# Side-chain swaps in a minibinder against an Actinocorallia regulator

The target is a helix-turn-helix transcriptional regulator from Actinocorallia.

Target sequence: MADSLRPSDVAALRFRELRKRRDLTVQQVVDALRDLGMTELTTSVITNLELGRRDGSGRRRMTLEELIALAYVLDVPPLELLAPLGQDVTVTILPGLEVGPYELRNWLTGNSRLGNRPTPDDPEGMRFWNITSEPIRLYDQFAQASKTLHQADLEGRTAEKIGDPQRIQTTRTTYADALQAWAEALNRMHAAGMEPPAYVPKWAADAIEFGFLNDQS

Starting binder sequence: GRLTPEDEAWVRRLLARYGLEEEAERLIAAFNNGDYEEFDDVLDEVLDRIPDKEDAVALIEVFAAYVN

The predicted pose of the binder on its target:
């Protein structure tokens, strides 16, 4: 029997499940929320959120700020609360629009547009999606390139410590290839007007020396 | 990228042999937080103070195993 829940219902149910998996009481969550300055979230309020019950003032729905704070307290990605990952349920994100967890995850992360749209696509909508999702793709590209470069850097350090000439030569080639891909990712962020995340200054200096970046700090 | 508790303990024990207990905490924290710049700075500092090649290689390789 398929369950179709609103996003706030999904978040409340998943919060309860994850809280229990962390072996945390509602009081422990309330204490952590109080430390974050969210003093209005009492045990009664959290319990009503988890059960979807009214507390005398109407149905209590999780706010965005509460979602963020609860994800922080549990030390889970907010996406774990927003999408029923690994479950055979759908989320009713808009009237008449029900989405499964895999598609919802892809939409929320900018990986793909929703496929079951109530109205046909138009060219401006498609273009705007591509524009607004680009920073996510560029961050992902930069993150991956940074990981690959970091690995190559560490392998080069190992080779130098060992002193094996063949290994040194191999790791230098790997480093140069990783550096080139990293510099390209950095260039794409700059061309998009983005402020790149912090990085190792030596990587940029090396990339300039190798001709993969212009000398423009 | 987060070290297991076992690997964190191993890093702490290795660096303690060289009197680098504070540097071990900085290195582990920088790695677990994805702070490439701090990690690089601390690793350089630590490697300058570990004369044993095998220990230096082992330290680098513990972190290299987690980068991807």

All structures here are computed predictions, and each outcome is calculated from the modelled interface rather than measured.

## Gly34Asp

The first design swaps Gly34 for aspartate in a loop of the starting binder, and the modelled interface improves. Neither residue touches the target steadily, although binder Lys53 now rests against target Lys161. Aspartate may restrain the loop, but the contacts do not explain the gain. This design becomes the template, the base for further swaps.

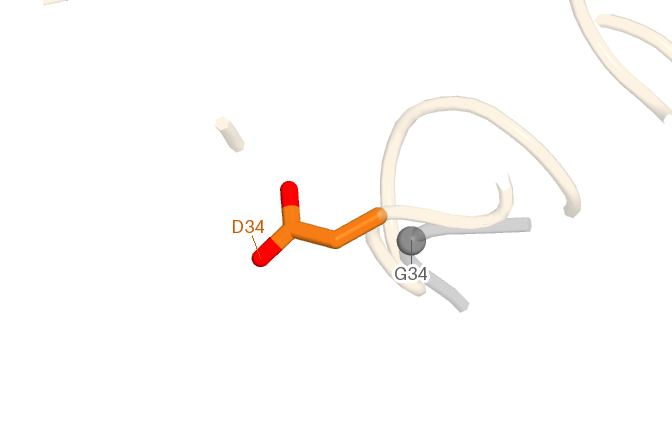
Gly34Asp, with the old residue gray and the new one orange; target residues, blue in close-ups, are too distant to appear here. The close-ups each come from a single predicted structure, whose polar contacts are dashed; some don't hold up in repeat predictions, and the text doesn't count them.

## Tyr36Trp

With Tyr36Trp in binder helix 3, the modelled interface deteriorates. Tyrosine lies against target Ser146, His150 and Trp203, whereas tryptophan keeps only His150. Binder Phe31, Lys53 and Val67 also lose touch with target His150, Lys161 and Lys147, respectively. The larger ring probably fits poorly and shifts the binder. The template keeps Tyr36.

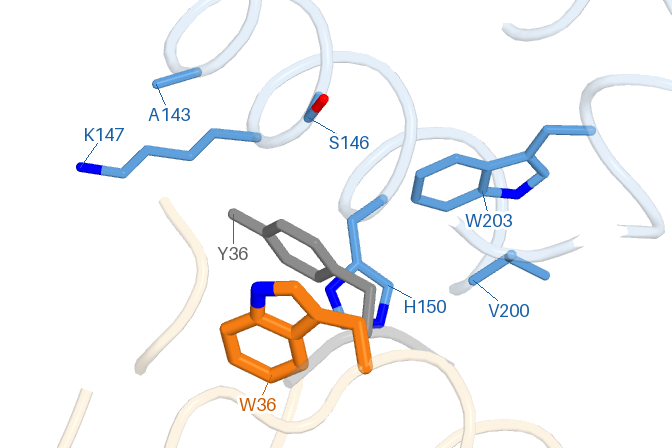
Tyr36Trp beside target Ser146, His150 and Trp203.

## Glu61Pro

Glu61Pro, in binder helix 4, makes the modelled interface deteriorate sharply. Proline still meets target Thr158 but cannot form glutamate's salt bridge to target Arg167. It also lacks the backbone amide hydrogen that a helix uses for hydrogen bonding, so both charge and shape may matter. Glu61 stays.

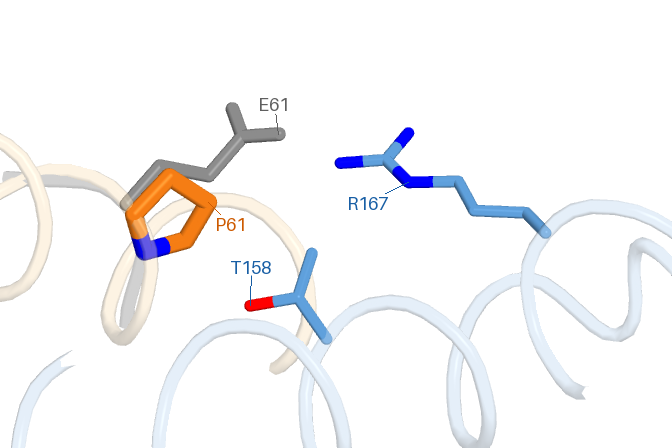
Glu61Pro with target Thr158 and Arg167.

## Phe31Tyr

Swapping Phe31 for tyrosine in binder helix 2 leaves the modelled interface about the same. Either ring sits against target His150, and the added hydroxyl finds no steady hydrogen-bond partner on the target. Some packing shifts along binder helix 4 without net benefit, and the template is unchanged.

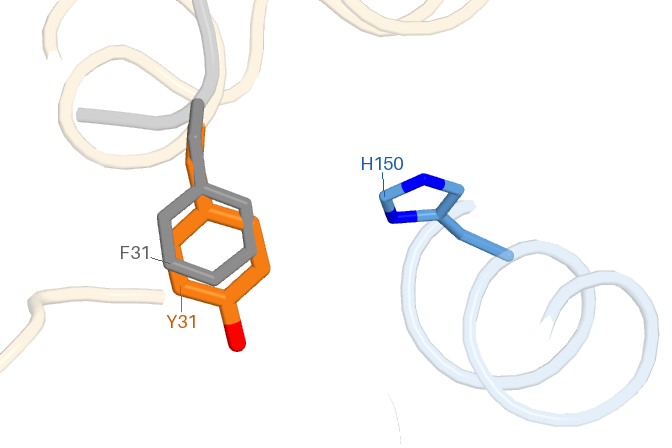
Phe31Tyr next to target His150.

## Tyr36Asn and Asp44Trp

This design combines Tyr36Asn and Asp44Trp in binder helix 3, and the modelled interface deteriorates greatly. The prediction cannot place the binder reliably, so the new contacts are unknown. The swaps remove both the ring that meets target His150 and Trp203 and a carboxylate that pairs with target Arg157. Either loss could be responsible, and neither swap is kept.

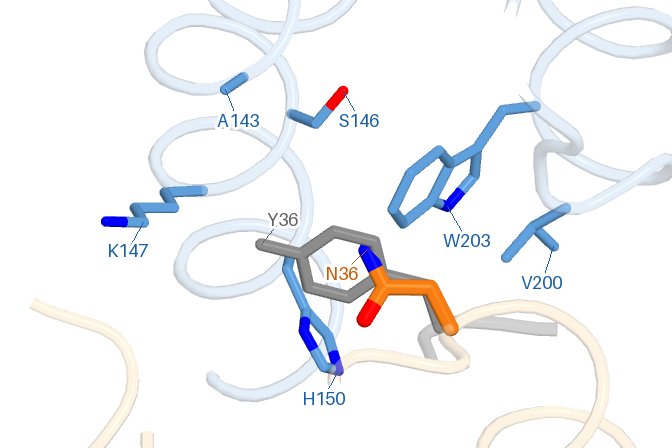
Tyr36Asn, shown with target Ser146, His150 and Trp203.

## Asp52Ser and Ile60Leu

With Asp52Ser in a binder loop and Ile60Leu in helix 4, the modelled interface improves. Position 52 has no lasting target contact in either form. Ile60 touches target Leu154 and Arg157, while Leu60 touches Arg157 and Thr158. Nearby, binder Lys53 gains packing and a hydrogen bond to the backbone at target Ile162, and binder Val57 meets target Lys161.

Leucine branches farther from the backbone than isoleucine and favors helices more, which may seat helix 4 better. The design does not separate the two swaps, and both enter the template.

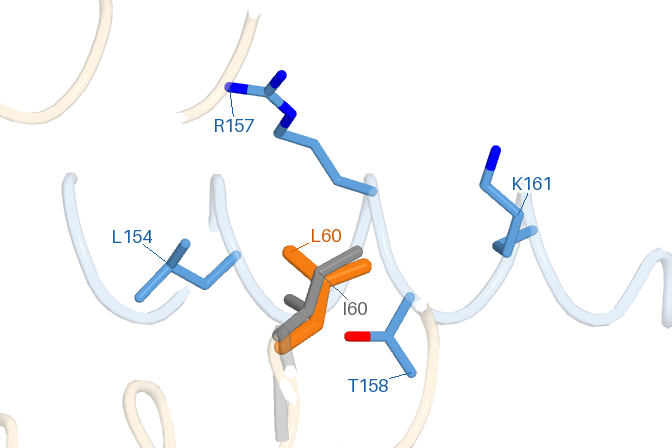
Ile60Leu among target Leu154, Arg157, Thr158 and Lys161.

## Leu60Pro

After Leu60Pro, the modelled interface deteriorates severely. Where leucine fits against target Arg157 and Thr158, proline only grazes Leu154 and Thr158, and binder Ala56 parts from target Lys161. Lost nonpolar bulk and a distorted helix 4 are both plausible causes. Leu60 stays.

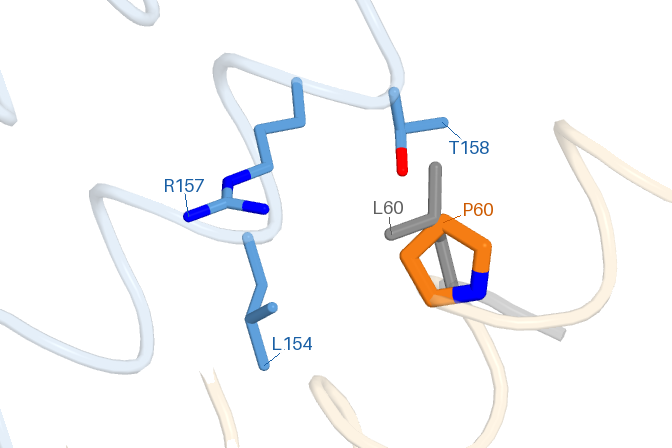
Leu60Pro with target Leu154, Arg157 and Thr158.

## Tyr36Glu and Phe39His

Pairing Tyr36Glu with Phe39His in binder helix 3 leaves the modelled interface essentially level. Glu36 still reaches target His150 and Trp203 but gives up Ser146. His39 preserves phenylalanine's contact with target His150 and adds a hydrogen bond to it. Binder Asn68 gains a hydrogen bond to target Gln151, and the salt bridge from binder Glu61 to target Arg167, not steady in this template, reappears. These polar gains may offset the lost tyrosine ring. The template stands.

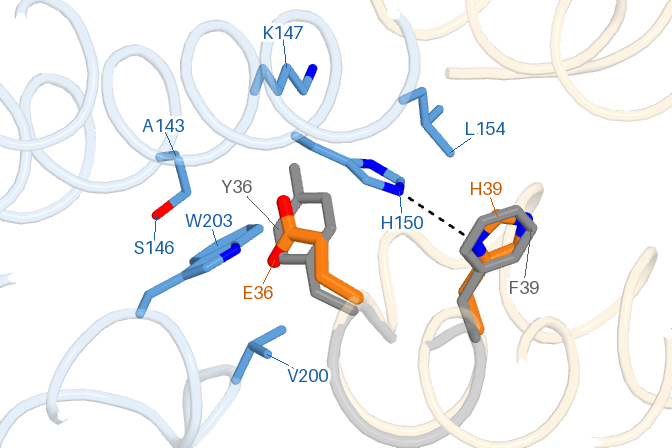
Tyr36Glu and Phe39His near target Ser146, His150, Leu154 and Trp203.

## Tyr36Glu and Lys53Gln

When Tyr36Glu comes with Lys53Gln in binder helix 4, the modelled interface deteriorates markedly. Glu36 now touches only target Trp203, and binder Phe31 loses target His150. Gln53 hydrogen-bonds to the target backbone at Lys161 instead of Ile162, and no longer lies against Ile162. Both ends of the interface are disturbed, so neither swap takes the blame alone. Both are dropped.

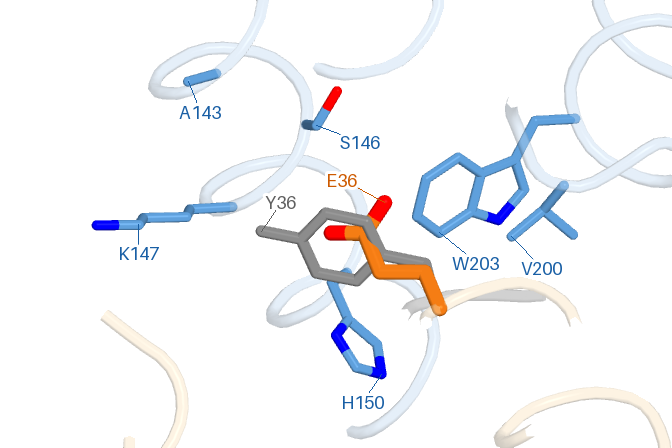
Tyr36Glu alongside target Ser146, His150 and Trp203.

## Leu60Arg and Ala64Pro

Leu60Arg and Ala64Pro go into binder helix 4 together, and the modelled interface deteriorates drastically. No dependable bound arrangement emerges. In the template, Leu60 meets target Arg157 and Thr158, and Ala64 meets target Leu154. The new arginine might be repelled by target Arg157 and Lys161, while proline might bend the helix. The template keeps its residues.

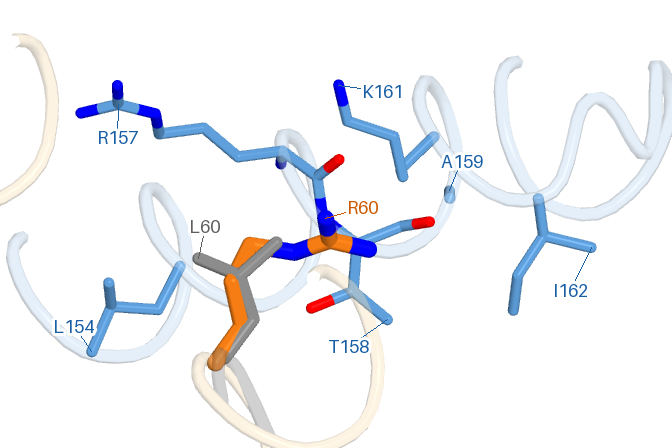
Leu60Arg, laid onto the template's pose, with target Leu154, Arg157, Thr158 and Lys161.

## Asp44Glu and Lys53Tyr

With Asp44Glu in binder helix 3 and Lys53Tyr in helix 4, the modelled interface deteriorates steeply. Glu44 retains the salt bridge to target Arg157. Tyr53 covers target Lys161 and Ile162 as lysine does, but lacks the hydrogen bond to the Ile162 backbone, and binder Ala56 loses target Lys161. This suggests that packing alone is insufficient at position 53, although the longer acid at 44 may also carry a cost. Neither swap is adopted.

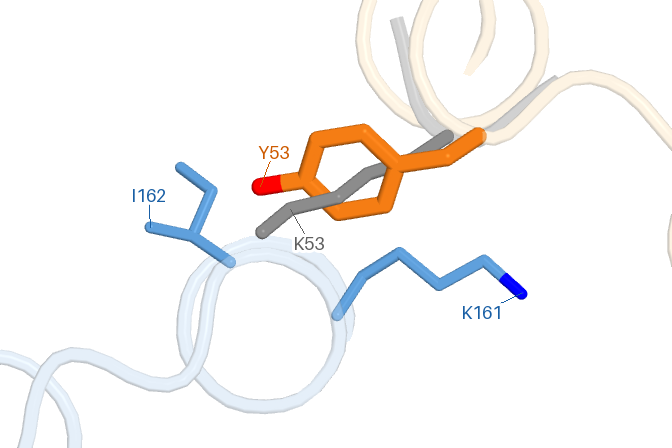
Lys53Tyr beside target Lys161 and Ile162.

## Ala56Leu and Leu60Ala

Ala56Leu and Leu60Ala move a leucine one turn along binder helix 4, and the modelled interface deteriorates greatly. Position 56 trades target Lys161 for Ile162, while Ala60 keeps target Thr158 but loses Arg157. Other contacts rearrange, with binder Val57 leaving target Lys161 and binder Glu61 leaving target Thr158. Bulk at 56 apparently cannot stand in for bulk at 60. The template is unchanged.

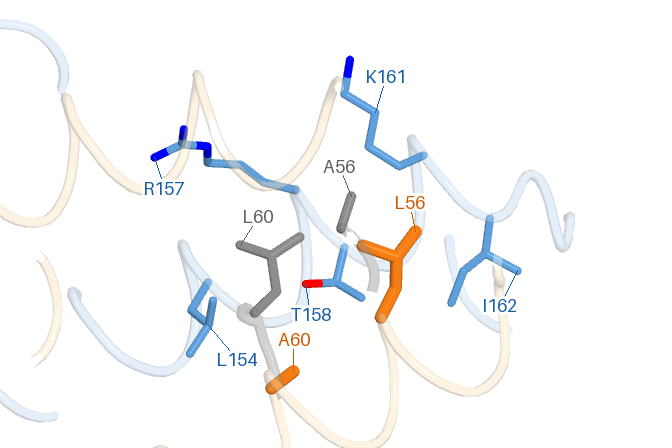
Leu60Ala and Ala56Leu with target Arg157, Thr158, Lys161 and Ile162.

## Tyr36Trp and Val57Asp

This design joins Tyr36Trp to Val57Asp, and the modelled interface deteriorates severely. The binder's placement is too uncertain to read contacts. Tryptophan at 36 is already unfavorable alone. Aspartate at 57 may add a penalty by putting charge where valine, on helix 4, lies against target Lys161 and the nonpolar Ile162. Both swaps are discarded.

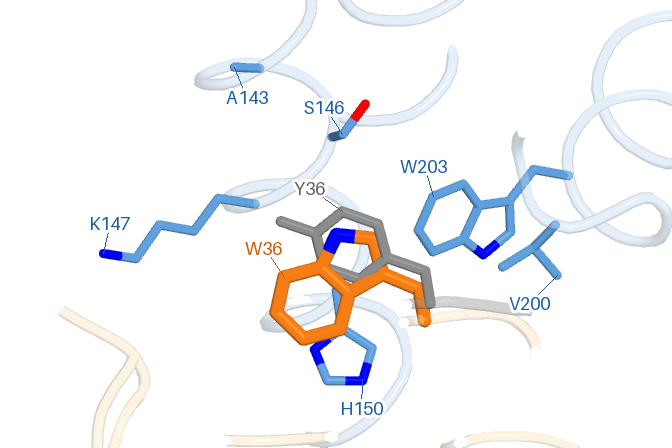
Tyr36Trp, drawn with target Ser146, His150 and Trp203.

## Ala56Ser

With Ala56Ser alone in binder helix 4, the modelled interface improves. Serine rests against target Lys161 just as alanine does, and no new hydrogen bond to the target appears. A small polar group may suit the surroundings of a lysine, but the contacts leave the gain unexplained. Ser56 joins the template.

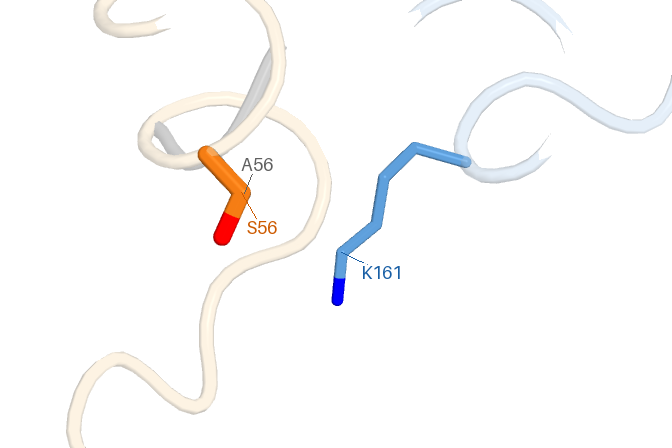
Ala56Ser next to target Lys161.

## Tyr36Glu and Leu60Val

Combining Tyr36Glu with Leu60Val makes the modelled interface deteriorate sharply. Glu36 holds only target Trp203, and binder Phe31 again loses target His150. The shorter Val60 touches target Leu154 instead of Arg157 and Thr158, and binder Lys53 loses its packing and hydrogen bond at target Ile162. Valine branches close to the backbone like the original isoleucine and may seat the helix similarly, though its effect is not isolated. The template stays as it is.

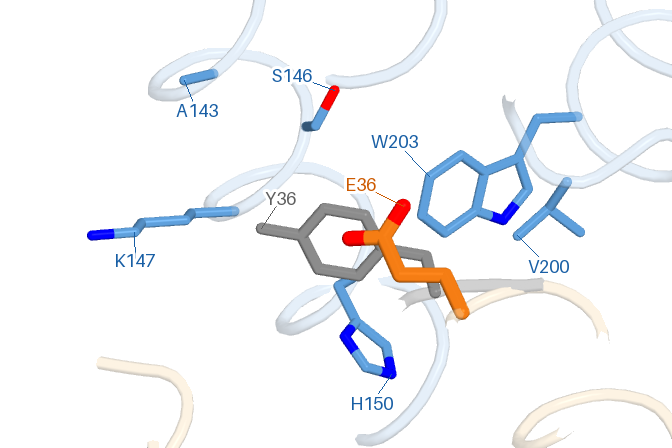
Tyr36Glu among target Ser146, His150 and Trp203.

## Glu37Lys and Tyr66Asn

With Glu37Lys in binder helix 3 and Tyr66Asn in helix 4, the modelled interface improves. Lys37 keeps glutamate's contact with target Pro201 and also reaches Tyr199 in the same loop. Position 66 has no steady target partner before or after, and binder Val67 loses target His150. Lysine's long hydrocarbon stem may cover the loop better, but either swap could contribute. Both are kept.

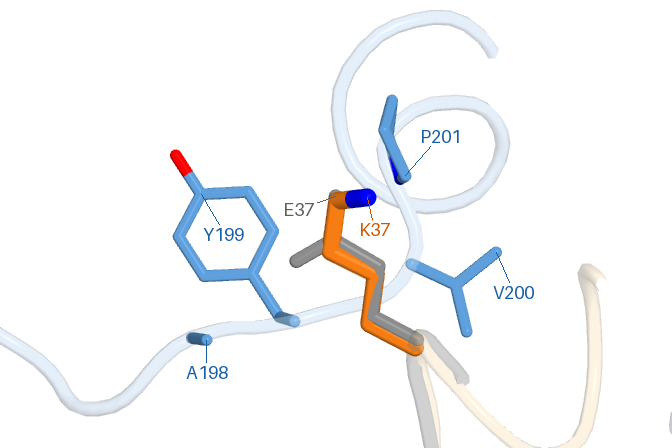
Glu37Lys beside target Tyr199, Val200 and Pro201.

## The swaps carried forward

This last template is the best design overall. It carries Gly34Asp, Glu37Lys, Asp52Ser, Ala56Ser, Ile60Leu and Tyr66Asn, and its modelled interface is confidently predicted and far better than that of the start.

Final binder sequence: GRLTPEDEAWVRRLLARYGLEEEAERLIAAFNNDDYKEFDDVLDEVLDRIPSKEDSVALLEVFAANVN

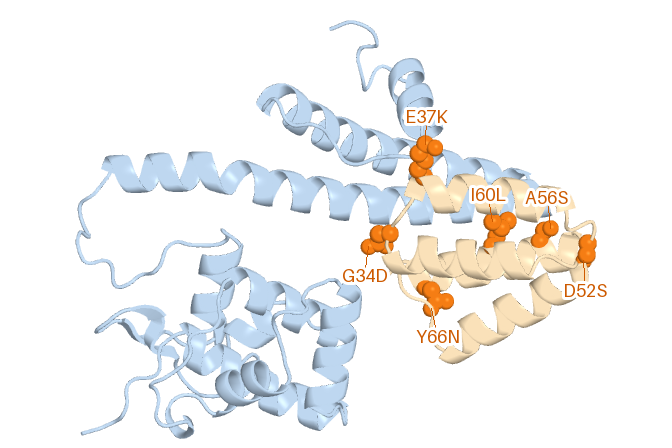
The whole final complex, with the target pale blue, the binder pale orange and side chains that differ from the start as orange spheres.

## What this target wants from a binder

Around target His150, the predictions favor rings at binder positions 31, 36 and 39, with Tyr36 also reaching target Ser146 and Trp203. Tyrosine is tolerated at 31, while glutamate at 36 breaks even only alongside His39. Binder Asp40 and Asp44 form salt bridges to target Arg157, and binder Glu61 to target Arg167, though no design tests these charges cleanly.

Along binder helix 4, the favored combination is leucine at 60 against target Arg157 and Thr158, valine at 57 against target Lys161 and Ile162, a small serine at 56, and lysine at 53 hydrogen-bonding to the target backbone at Ile162. The best design also has Lys37 against the target loop at Tyr199 and Pro201, and Asp34 shows that a binder position without direct contact can matter.

The predictions argue against proline within helix 4 and tryptophan at 36. On the less certain evidence of paired swaps, they also disfavor shrinking or charging Leu60, placing an acid at 57, and replacing Lys53 with a side chain that gives up its hydrogen bond to target Ile162.